Biochemist: The target is a DUF4280 domain-containing protein from Hymenobacter: MADRPSHEYIQAGALLQCDKGSLPCPLSVPPRTPTVGGQPWCNTNDRDPVVNRLNFGVCAVTQKACPATCQPTQWQNVQTSVDVAGRPALLDSSFIMCAVGGRLTFLTSGQLV

The starting nanobody, numbered sequentially rather than by an antibody scheme, is: QVQLVESGGGPVEAGGSLRLSCAASGRTLSIIYMAWFRQAPGKEREFLSVLIWETGRTSIADSVKGRFTMSRDPAKITVYLQMNGLKPEDTAVYYCAAALLPRFRRRRSPDFYDDWGQGTQVTVSS

Here is the predicted structure of the unmutated complex.
Amino acid sequence: MADRPSHEYIQAGALLQCDKGSLPCPLSVPPRTPTVGGQPWCNTNDRDPVVNRLNFGVCAVTQKACPATCQPTQWQNVQTSVDVAGRPALLDSSFIMCAVGGRLTFLTSGQLV
Amino acid sequence: QVQLVESGGGPVEAGGSLRLSCAASGRTLSIIYMAWFRQAPGKEREFLSVLIWETGRTSIADSVKGRFTMSRDPAKITVYLQMNGLKPEDTAVYYCAAALLPRFRRRRSPDFYDDWGQGTQVTVSS
């Protein structure tokens, strides 16, 4: 039986992309456990433009800088069976919609190997 | 697609140093990862290092850790491989590679990368 592909969990420094933005954004997270290579894992609370330092450059919808208008909603396609500091873990396939209209997806998981 | 051009290879004496460069052009805004590989005669391509373009974070293969270092210059859209303490076993064609699509796992595999340079020869004499 062939091994199935598995998802990677997301850790701090993972790159997010907004399909309405001009630049990708590393996901910054508060200190927490567990860590991988000194970087904390991410969870479903990591959707705050200030705390998580979300900035996707100039928004194609508003024509304004992303931090001024960014309204992330709820992470979807998450790993509900894995707890990271009291919340479900994020996966490489997780995504979150911005109420302005953008779709946020991962370009990297933050893991290098 | 991006075009990748390696330079800086050539002959060098054992114990010497070289710095390889790889300049990218084309759809460079799509670059997610850059990597260095090498291929010695009669062997498969060997992973050496990977860099996340946006942040500059790197990982180096254990076989060359402590001797090789990867870096980037964002203004020139160029990555470098600094090779110190060169040995005859380092003789190979060195390749630069770029990944432009979001992929996960298997960053050490050549299949992870979308575009490749033509390679630059490094020959280490004893």

Structural biologist: All the structures and outcomes here are computed, and none has been measured in a lab.

Biochemist: What does Ile32Leu + Glu54Phe + Pro102Val do to the nanobody?

Structural biologist: It is predicted to diminish binding sharply. In the starting design, our template, Ile32 in CDR1 and Pro102 in CDR3 rest against the target's Leu107, while Glu54 in CDR2 touches its Leu15. The variant has no reliable placement on the target, and the three effects cannot be separated.

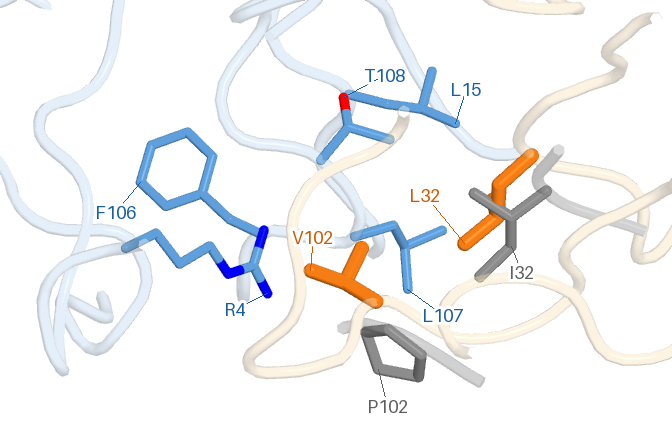
Pro102Val and Ile32Leu near the target's Leu15, Phe106, Leu107 and Thr108, with old side chains gray, new ones orange and target residues blue. Dashes in these pictures mark polar contacts in a single prediction; some don't hold up in repeat predictions, and the text doesn't count them.

Biochemist: How does Tyr33Leu, in CDR1, fare?

Structural biologist: It ranks far lower. The template's Tyr33 lies against Thr108 on a target strand, and with leucine the complex becomes uncertain. Leucine is still hydrophobic, but may lack the reach or flat face needed here.

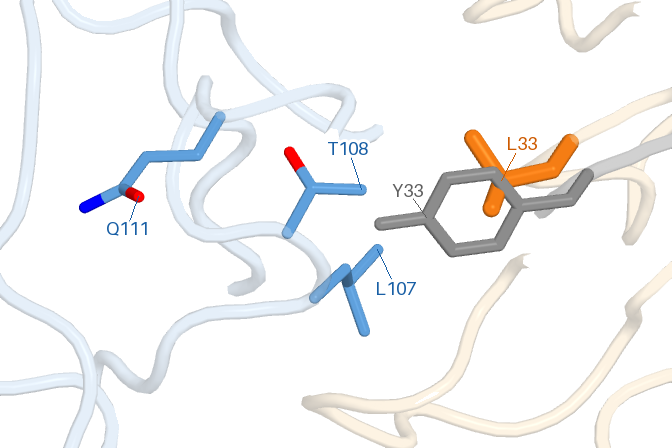
Tyr33Leu beside the target's Leu107, Thr108 and Gln111.

Biochemist: And Phe104Tyr, in CDR3?

Structural biologist: Computed binding goes down steeply. Phe104 nestles among the target's Glu8, Asp92, Phe106, Leu107, Thr108 and Ser109. Tyrosine adds only a hydroxyl, yet no dependable binding mode remains. I infer a close fit with little room for an extra polar group.

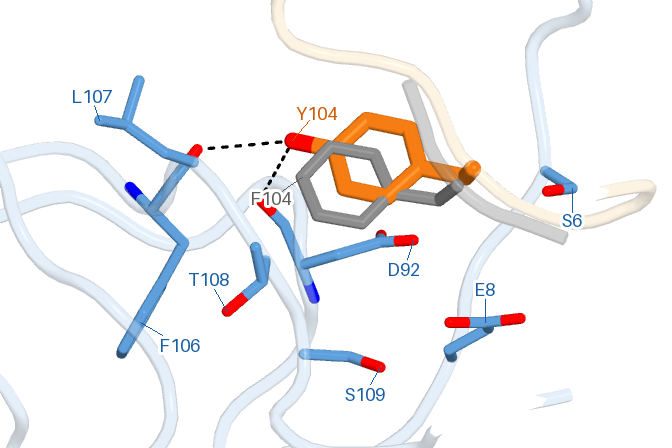
Phe104Tyr among the target's Glu8, Asp92 and Phe106 through Ser109.

Biochemist: What about Arg107Asn, further along that loop?

Structural biologist: That design is predicted to bind much worse. The nanobody's Arg107 forms a salt bridge with the target's Glu8, hydrogen-bonds to the backbone of Gln111 and Val113, and leans on Leu112. Short, neutral asparagine probably cannot link these two ends of the target chain, and its complex is unresolved.

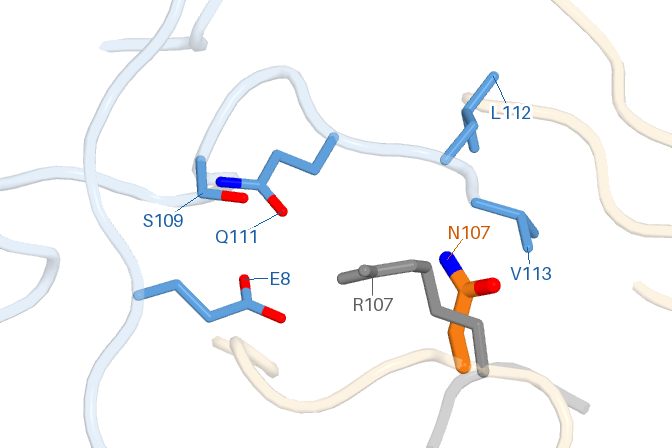
Arg107Asn with the target's Glu8, Gln111, Leu112 and Val113.

Biochemist: Suppose we take Ser59Leu + Arg105His + Arg107Leu.

Structural biologist: It ranks lower. Leu59 in CDR2 keeps serine's contact with the target's Leu112 and adds Val113. His105 hydrogen-bonds to the target's Glu8 but gives up arginine's contacts with Ser6. Leu107 retains only the packing against Leu112, although the nanobody's Arg108 now bonds to the Val113 backbone. The missing salt bridge is a plausible cost, but it isn't isolated here.

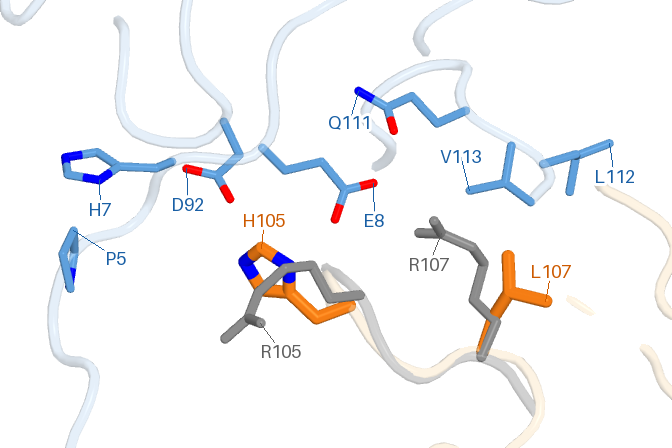
Arg105His and Arg107Leu near the target's His7, Glu8, Leu112 and Val113.

Biochemist: What happens with Ile52Leu + Arg57Leu + Ser59Thr, all in CDR2?

Structural biologist: Computed binding goes down a long way. All three original residues touch the target's Leu112, and Arg57 also hydrogen-bonds to the Gly110 backbone. A leucine side chain cannot make that bond, which may matter, but the variant's placement is too uncertain to single out a cause.

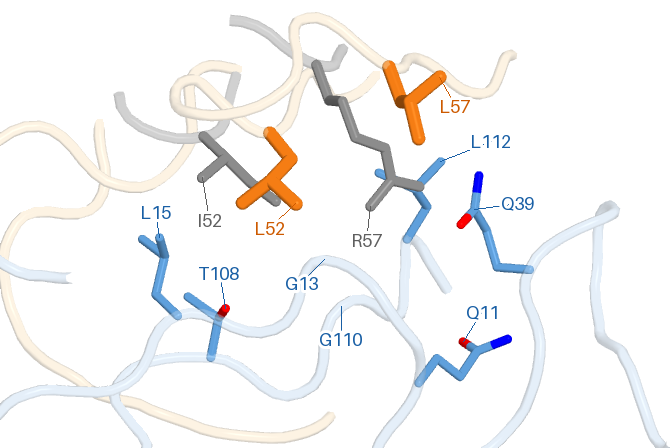
Ile52Leu and Arg57Leu near the target's Gln39, Thr108, Gly110 and Leu112.

Biochemist: How about Ile32Val + Ser59Ala + Arg107Lys?

Structural biologist: Together they are predicted to diminish binding greatly, leaving no trustworthy complex. Valine offers less surface to the target's Leu107, and alanine removes a hydroxyl beside Leu112. Lysine keeps the charge that suits the target's Glu8, but lacks arginine's broad, forked hydrogen-bonding tip. Any of these could contribute.

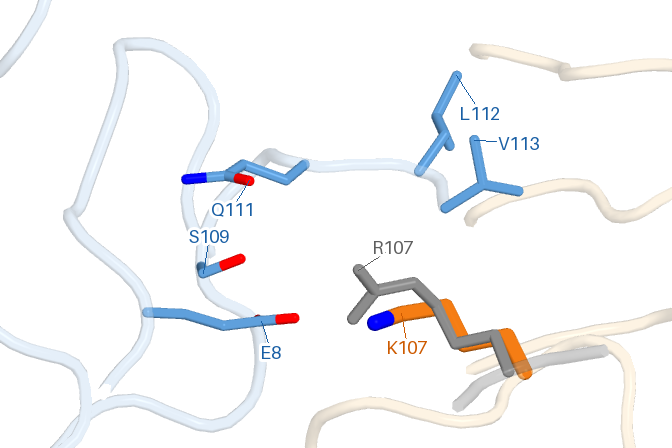
Arg107Lys beside the target's Glu8, Gln111, Leu112 and Val113.

Biochemist: Where does Ser59Met + Phe104His + Arg105Asp land?

Structural biologist: It ranks far below the template, with no clear docking position. Methionine adds bulk by the target's Leu112, histidine replaces the closely packed phenylalanine with a smaller polar ring, and aspartate brings negative charge to a position beside the target's Glu8. Repulsion is plausible, though only as one candidate.

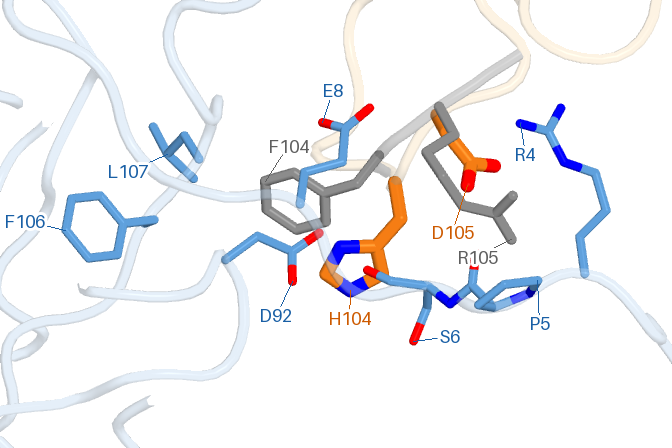
Phe104His and Arg105Asp near the target's Ser6, Glu8, Asp92 and Phe106.

Biochemist: And Ile32Leu + Thr55Val + Leu101Lys?

Structural biologist: This design is predicted to bind much better, and becomes the template. Leu32 keeps the contact with the target's Leu107 and extends to Thr108. Val55 in CDR2 only grazes the target's Gly13, where threonine grazed Leu15 and Pro26, and position 101 in CDR3 makes no consistent contact either way. Elsewhere, the nanobody's Ile52 gains contact with Gly110, Glu54 with Pro26, and Arg57 with Gln39. CDR2 seems to sit more snugly, but this design alone cannot apportion the credit.

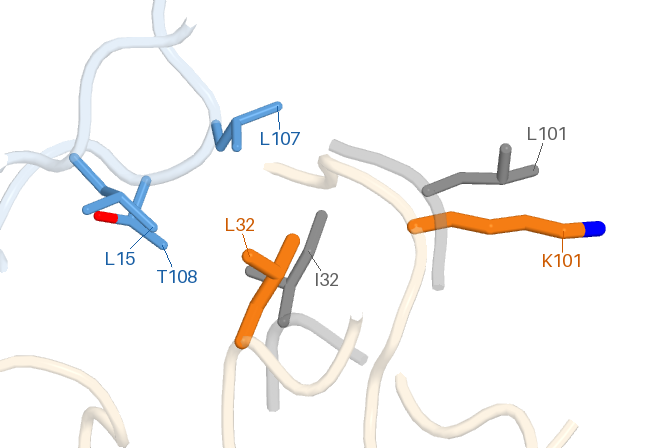
Ile32Leu and Leu101Lys with the target's Leu15, Leu107 and Thr108.

Biochemist: On that template, what does Val50Trp do?

Structural biologist: Computed binding goes down drastically. Val50 in CDR2 just brushes the target's Leu112, and with tryptophan the nanobody finds no convincing position. The large ring may crowd the target or neighboring nanobody residues, so a light contact need not mean spare room.

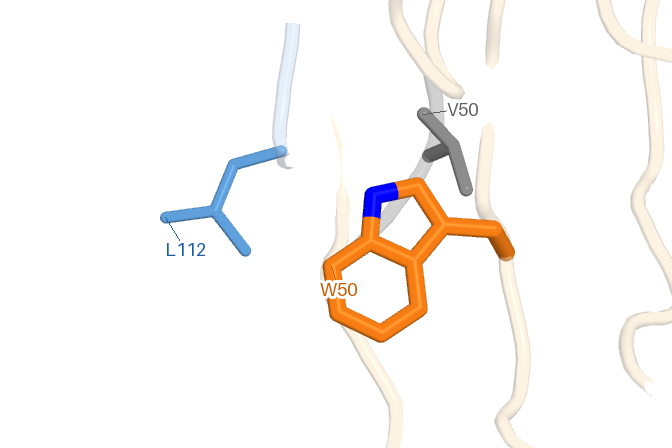
Val50Trp beside the target's Leu112.

Biochemist: What comes of Val55Ala + Ser59Phe + Arg107Ser?

Structural biologist: The design ranks much lower and cannot be placed reliably. Alanine trims a marginal contact with the target's Gly13, and phenylalanine puts a large ring by Leu112. Serine lacks the charge and reach that Arg107 uses at the target's Glu8 and chain end. That fits the asparagine result, although the other substitutions may contribute.

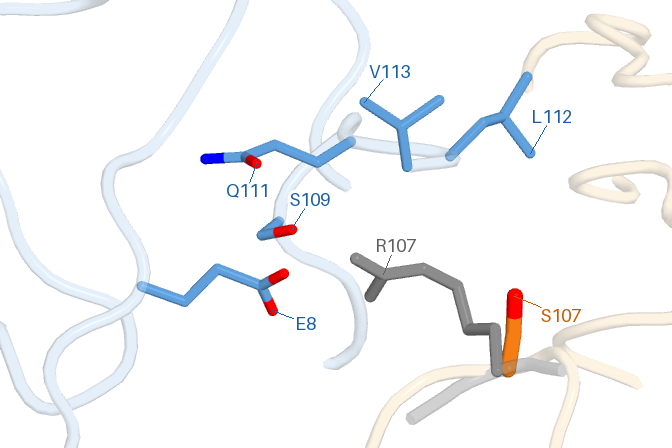
Arg107Ser, overlaid on the template's pose, with the target's Glu8 and Gln111 through Val113.

Biochemist: And Arg57Trp by itself?

Structural biologist: It is predicted to bind far worse. The template's Arg57 rests against the target's Gln39 and donates a hydrogen bond to the Gly110 backbone. Tryptophan leaves the complex ill-defined, perhaps because a rigid ring cannot reach that backbone as flexible arginine does.

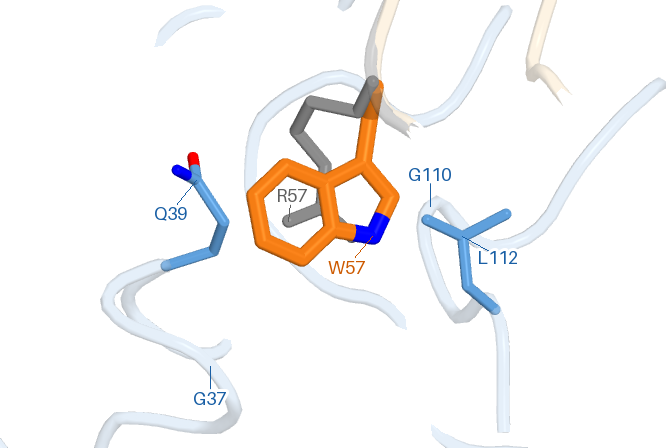
Arg57Trp, overlaid on the template's pose, near the target's Gln39, Gly110 and Leu112.

Biochemist: What is the effect of Phe104Ala?

Structural biologist: It is predicted to diminish binding severely. Alanine still touches the target's Glu8, but loses Asp92 and the whole stretch from Phe106 to Ser109. Since tyrosine also ranks far lower, this site seems to need both phenylalanine's size and its nonpolar edge.

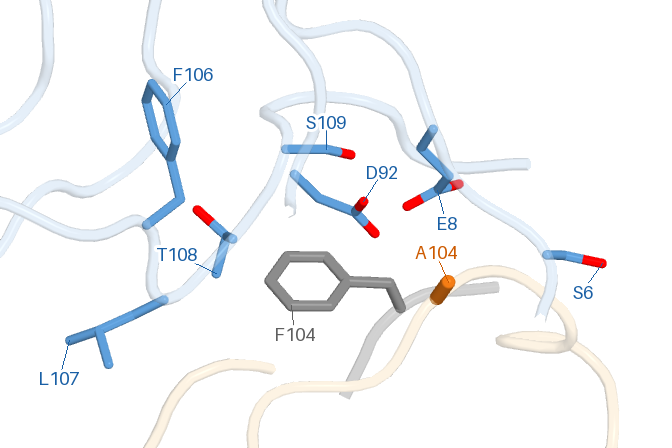
Phe104Ala among the target's Glu8, Asp92 and Phe106 through Ser109.

Biochemist: What if Leu32Ile restores the original residue there?

Structural biologist: Computed binding goes down. Isoleucine holds on to the target's Leu107 but loses Thr108, and the CDR2 contacts of Ile52 with Gly110, Glu54 with Pro26, and Arg57 with Gln39 disappear too. This isolates Leu32 as a contributor to the earlier gain. The two residues are isomers, so leucine's branching farther from the backbone probably helps seat both loops.

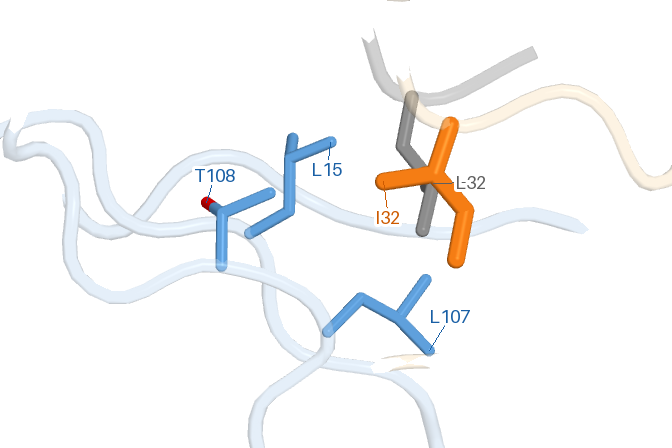
Leu32Ile with the target's Leu15, Leu107 and Thr108.

Biochemist: How does Tyr33Val + Ser59Tyr + Arg105Ser compare with the template?

Structural biologist: It ranks far lower, and its binding mode is uncertain. Valine removes the ring against the target's Thr108, while tyrosine adds one by Leu112. Arg105 bonds to the target's Glu8 through its own backbone, which serine could in principle do, but serine offers less packing surface. The individual costs are unknown.

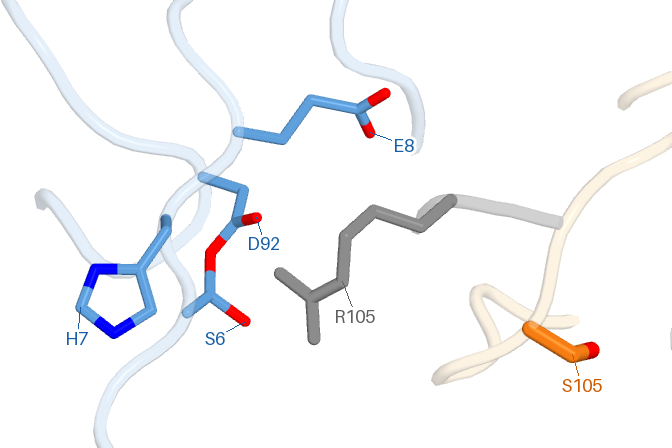
Arg105Ser, overlaid on the template's pose, near the target's Ser6, His7, Glu8 and Asp92.

Biochemist: And Tyr33Asp?

Structural biologist: Binding is predicted to be much worse, with no credible arrangement of the partners. Aspartate puts a short, charged group where tyrosine covers the target's Thr108. Because nonpolar leucine also fares poorly, losing the aromatic ring is the likelier common cause.

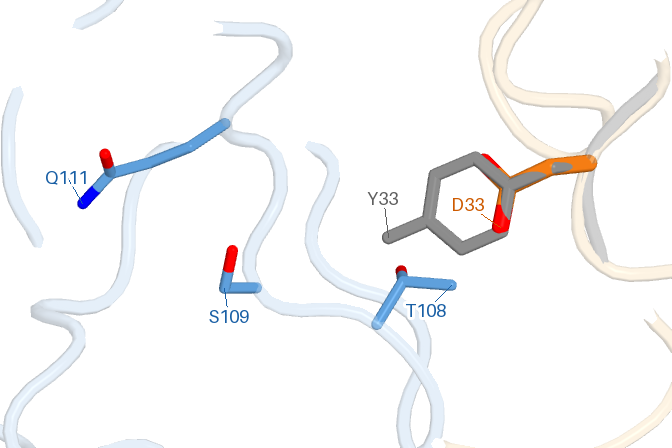
Tyr33Asp, overlaid on the template's pose, beside the target's Thr108, Ser109 and Gln111.

Biochemist: What does Ile52Leu do alone?

Structural biologist: It is predicted to boost binding, and is carried into the template. Isoleucine touches the target's Gly110 and Leu112, whereas leucine touches Thr108 and Gly110, and the nanobody's Val50 now packs against Leu112. The changed branching seems to spread the packing more effectively. This substitution also appears in the earlier, much lower-ranked CDR2 combination, so its companions or the older template probably account for that result.

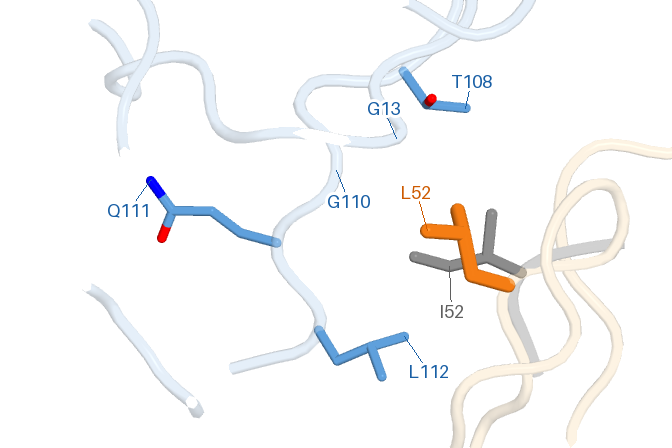
Ile52Leu with the target's Gly13, Thr108, Gly110 and Leu112.

Biochemist: From there, what about Leu32Thr + Arg57Lys + Arg107Pro?

Structural biologist: The design ranks lower. Thr32 keeps the target's Thr108 but loses Leu107. Lys57 stays against Gln39 without arginine's bonds to the Ala12 and Gly110 backbone. Pro107 touches Leu112 and Val113 but forfeits the salt bridge and backbone bonds. Meanwhile, the nanobody's Leu52 shifts from Thr108 to Gly13, and its Tyr33 bonds to the Gln111 backbone and touches Leu112. These gains apparently fall short of the combined losses.

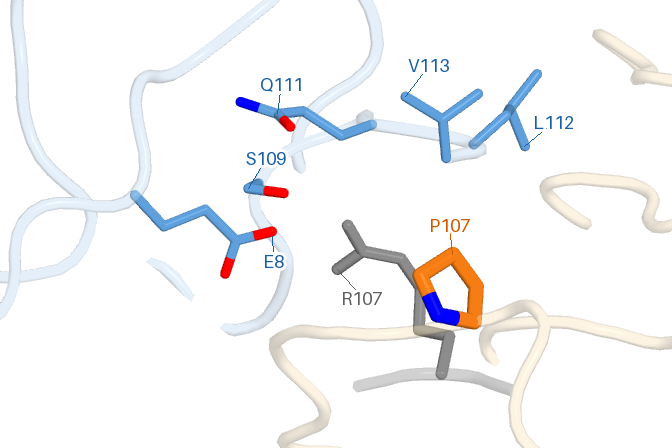
Arg107Pro beside the target's Glu8, Gln111, Leu112 and Val113.

Biochemist: And Leu32Ser?

Structural biologist: Computed binding goes down markedly. Serine loses the target's Leu107 and hardly reaches Thr108. The nanobody's Phe104 also loses Glu8, and its Arg107 loses the bond to the Leu112 backbone. New contacts form, from Tyr33 to the target's Gln111, Lys101 to Leu15, and Arg103 to the Leu107 backbone, but do not compensate. A small polar residue probably leaves this strand poorly covered.

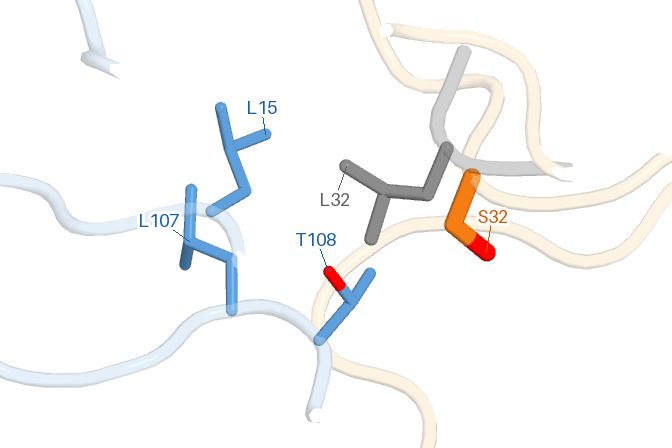
Leu32Ser with the target's Leu15, Leu107 and Thr108.

Biochemist: Which design comes out best overall?

Structural biologist: The one carrying Ile32Leu + Ile52Leu + Thr55Val + Leu101Lys. It ranks far higher than the start and has a confidently predicted interface. Its sequence is: QVQLVESGGGPVEAGGSLRLSCAASGRTLSILYMAWFRQAPGKEREFLSVLLWEVGRTSIADSVKGRFTMSRDPAKITVYLQMNGLKPEDTAVYYCAAALKPRFRRRRSPDFYDDWGQGTQVTVSS

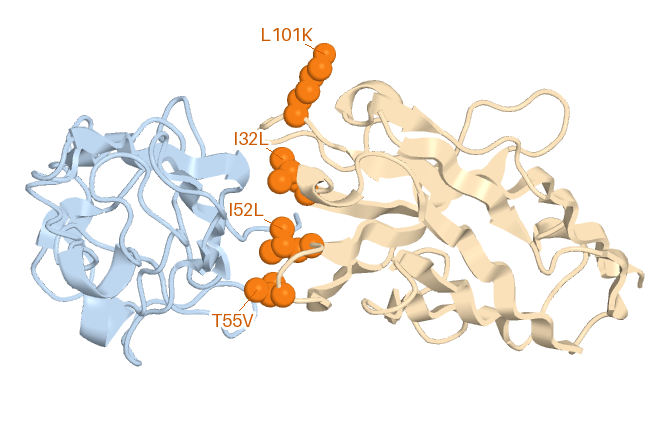
The whole final complex, with the target pale blue, the nanobody pale orange, and Ile32Leu, Ile52Leu, Thr55Val and Leu101Lys as orange spheres.

Biochemist: So what does this target want from a binder?

Structural biologist: The predictions favor close packing along the target's Phe106 to Thr108 strand and the tail that follows. On the nanobody, that means phenylalanine at 104, tyrosine at 33, and leucine rather than isoleucine at 32 and 52, with a modest side chain such as valine at 50 against the target's Leu112.

They also favor arginine at 107, linking the target's Glu8 to the backbone of its tail, and at 57, reaching the backbone of Ala12 and Gly110. The nanobody's Glu54, Ser59, Pro102 and Arg105 complete the interface, but they change only in combinations, so their requirements are less certain, as are the separate merits of Val55 and Lys101.

The predictions argue against shrinking Phe104 or giving it a hydroxyl, removing the ring at 33, putting a small polar residue at 32, placing tryptophan at 50 or 57, and giving up Arg107's charge and reach.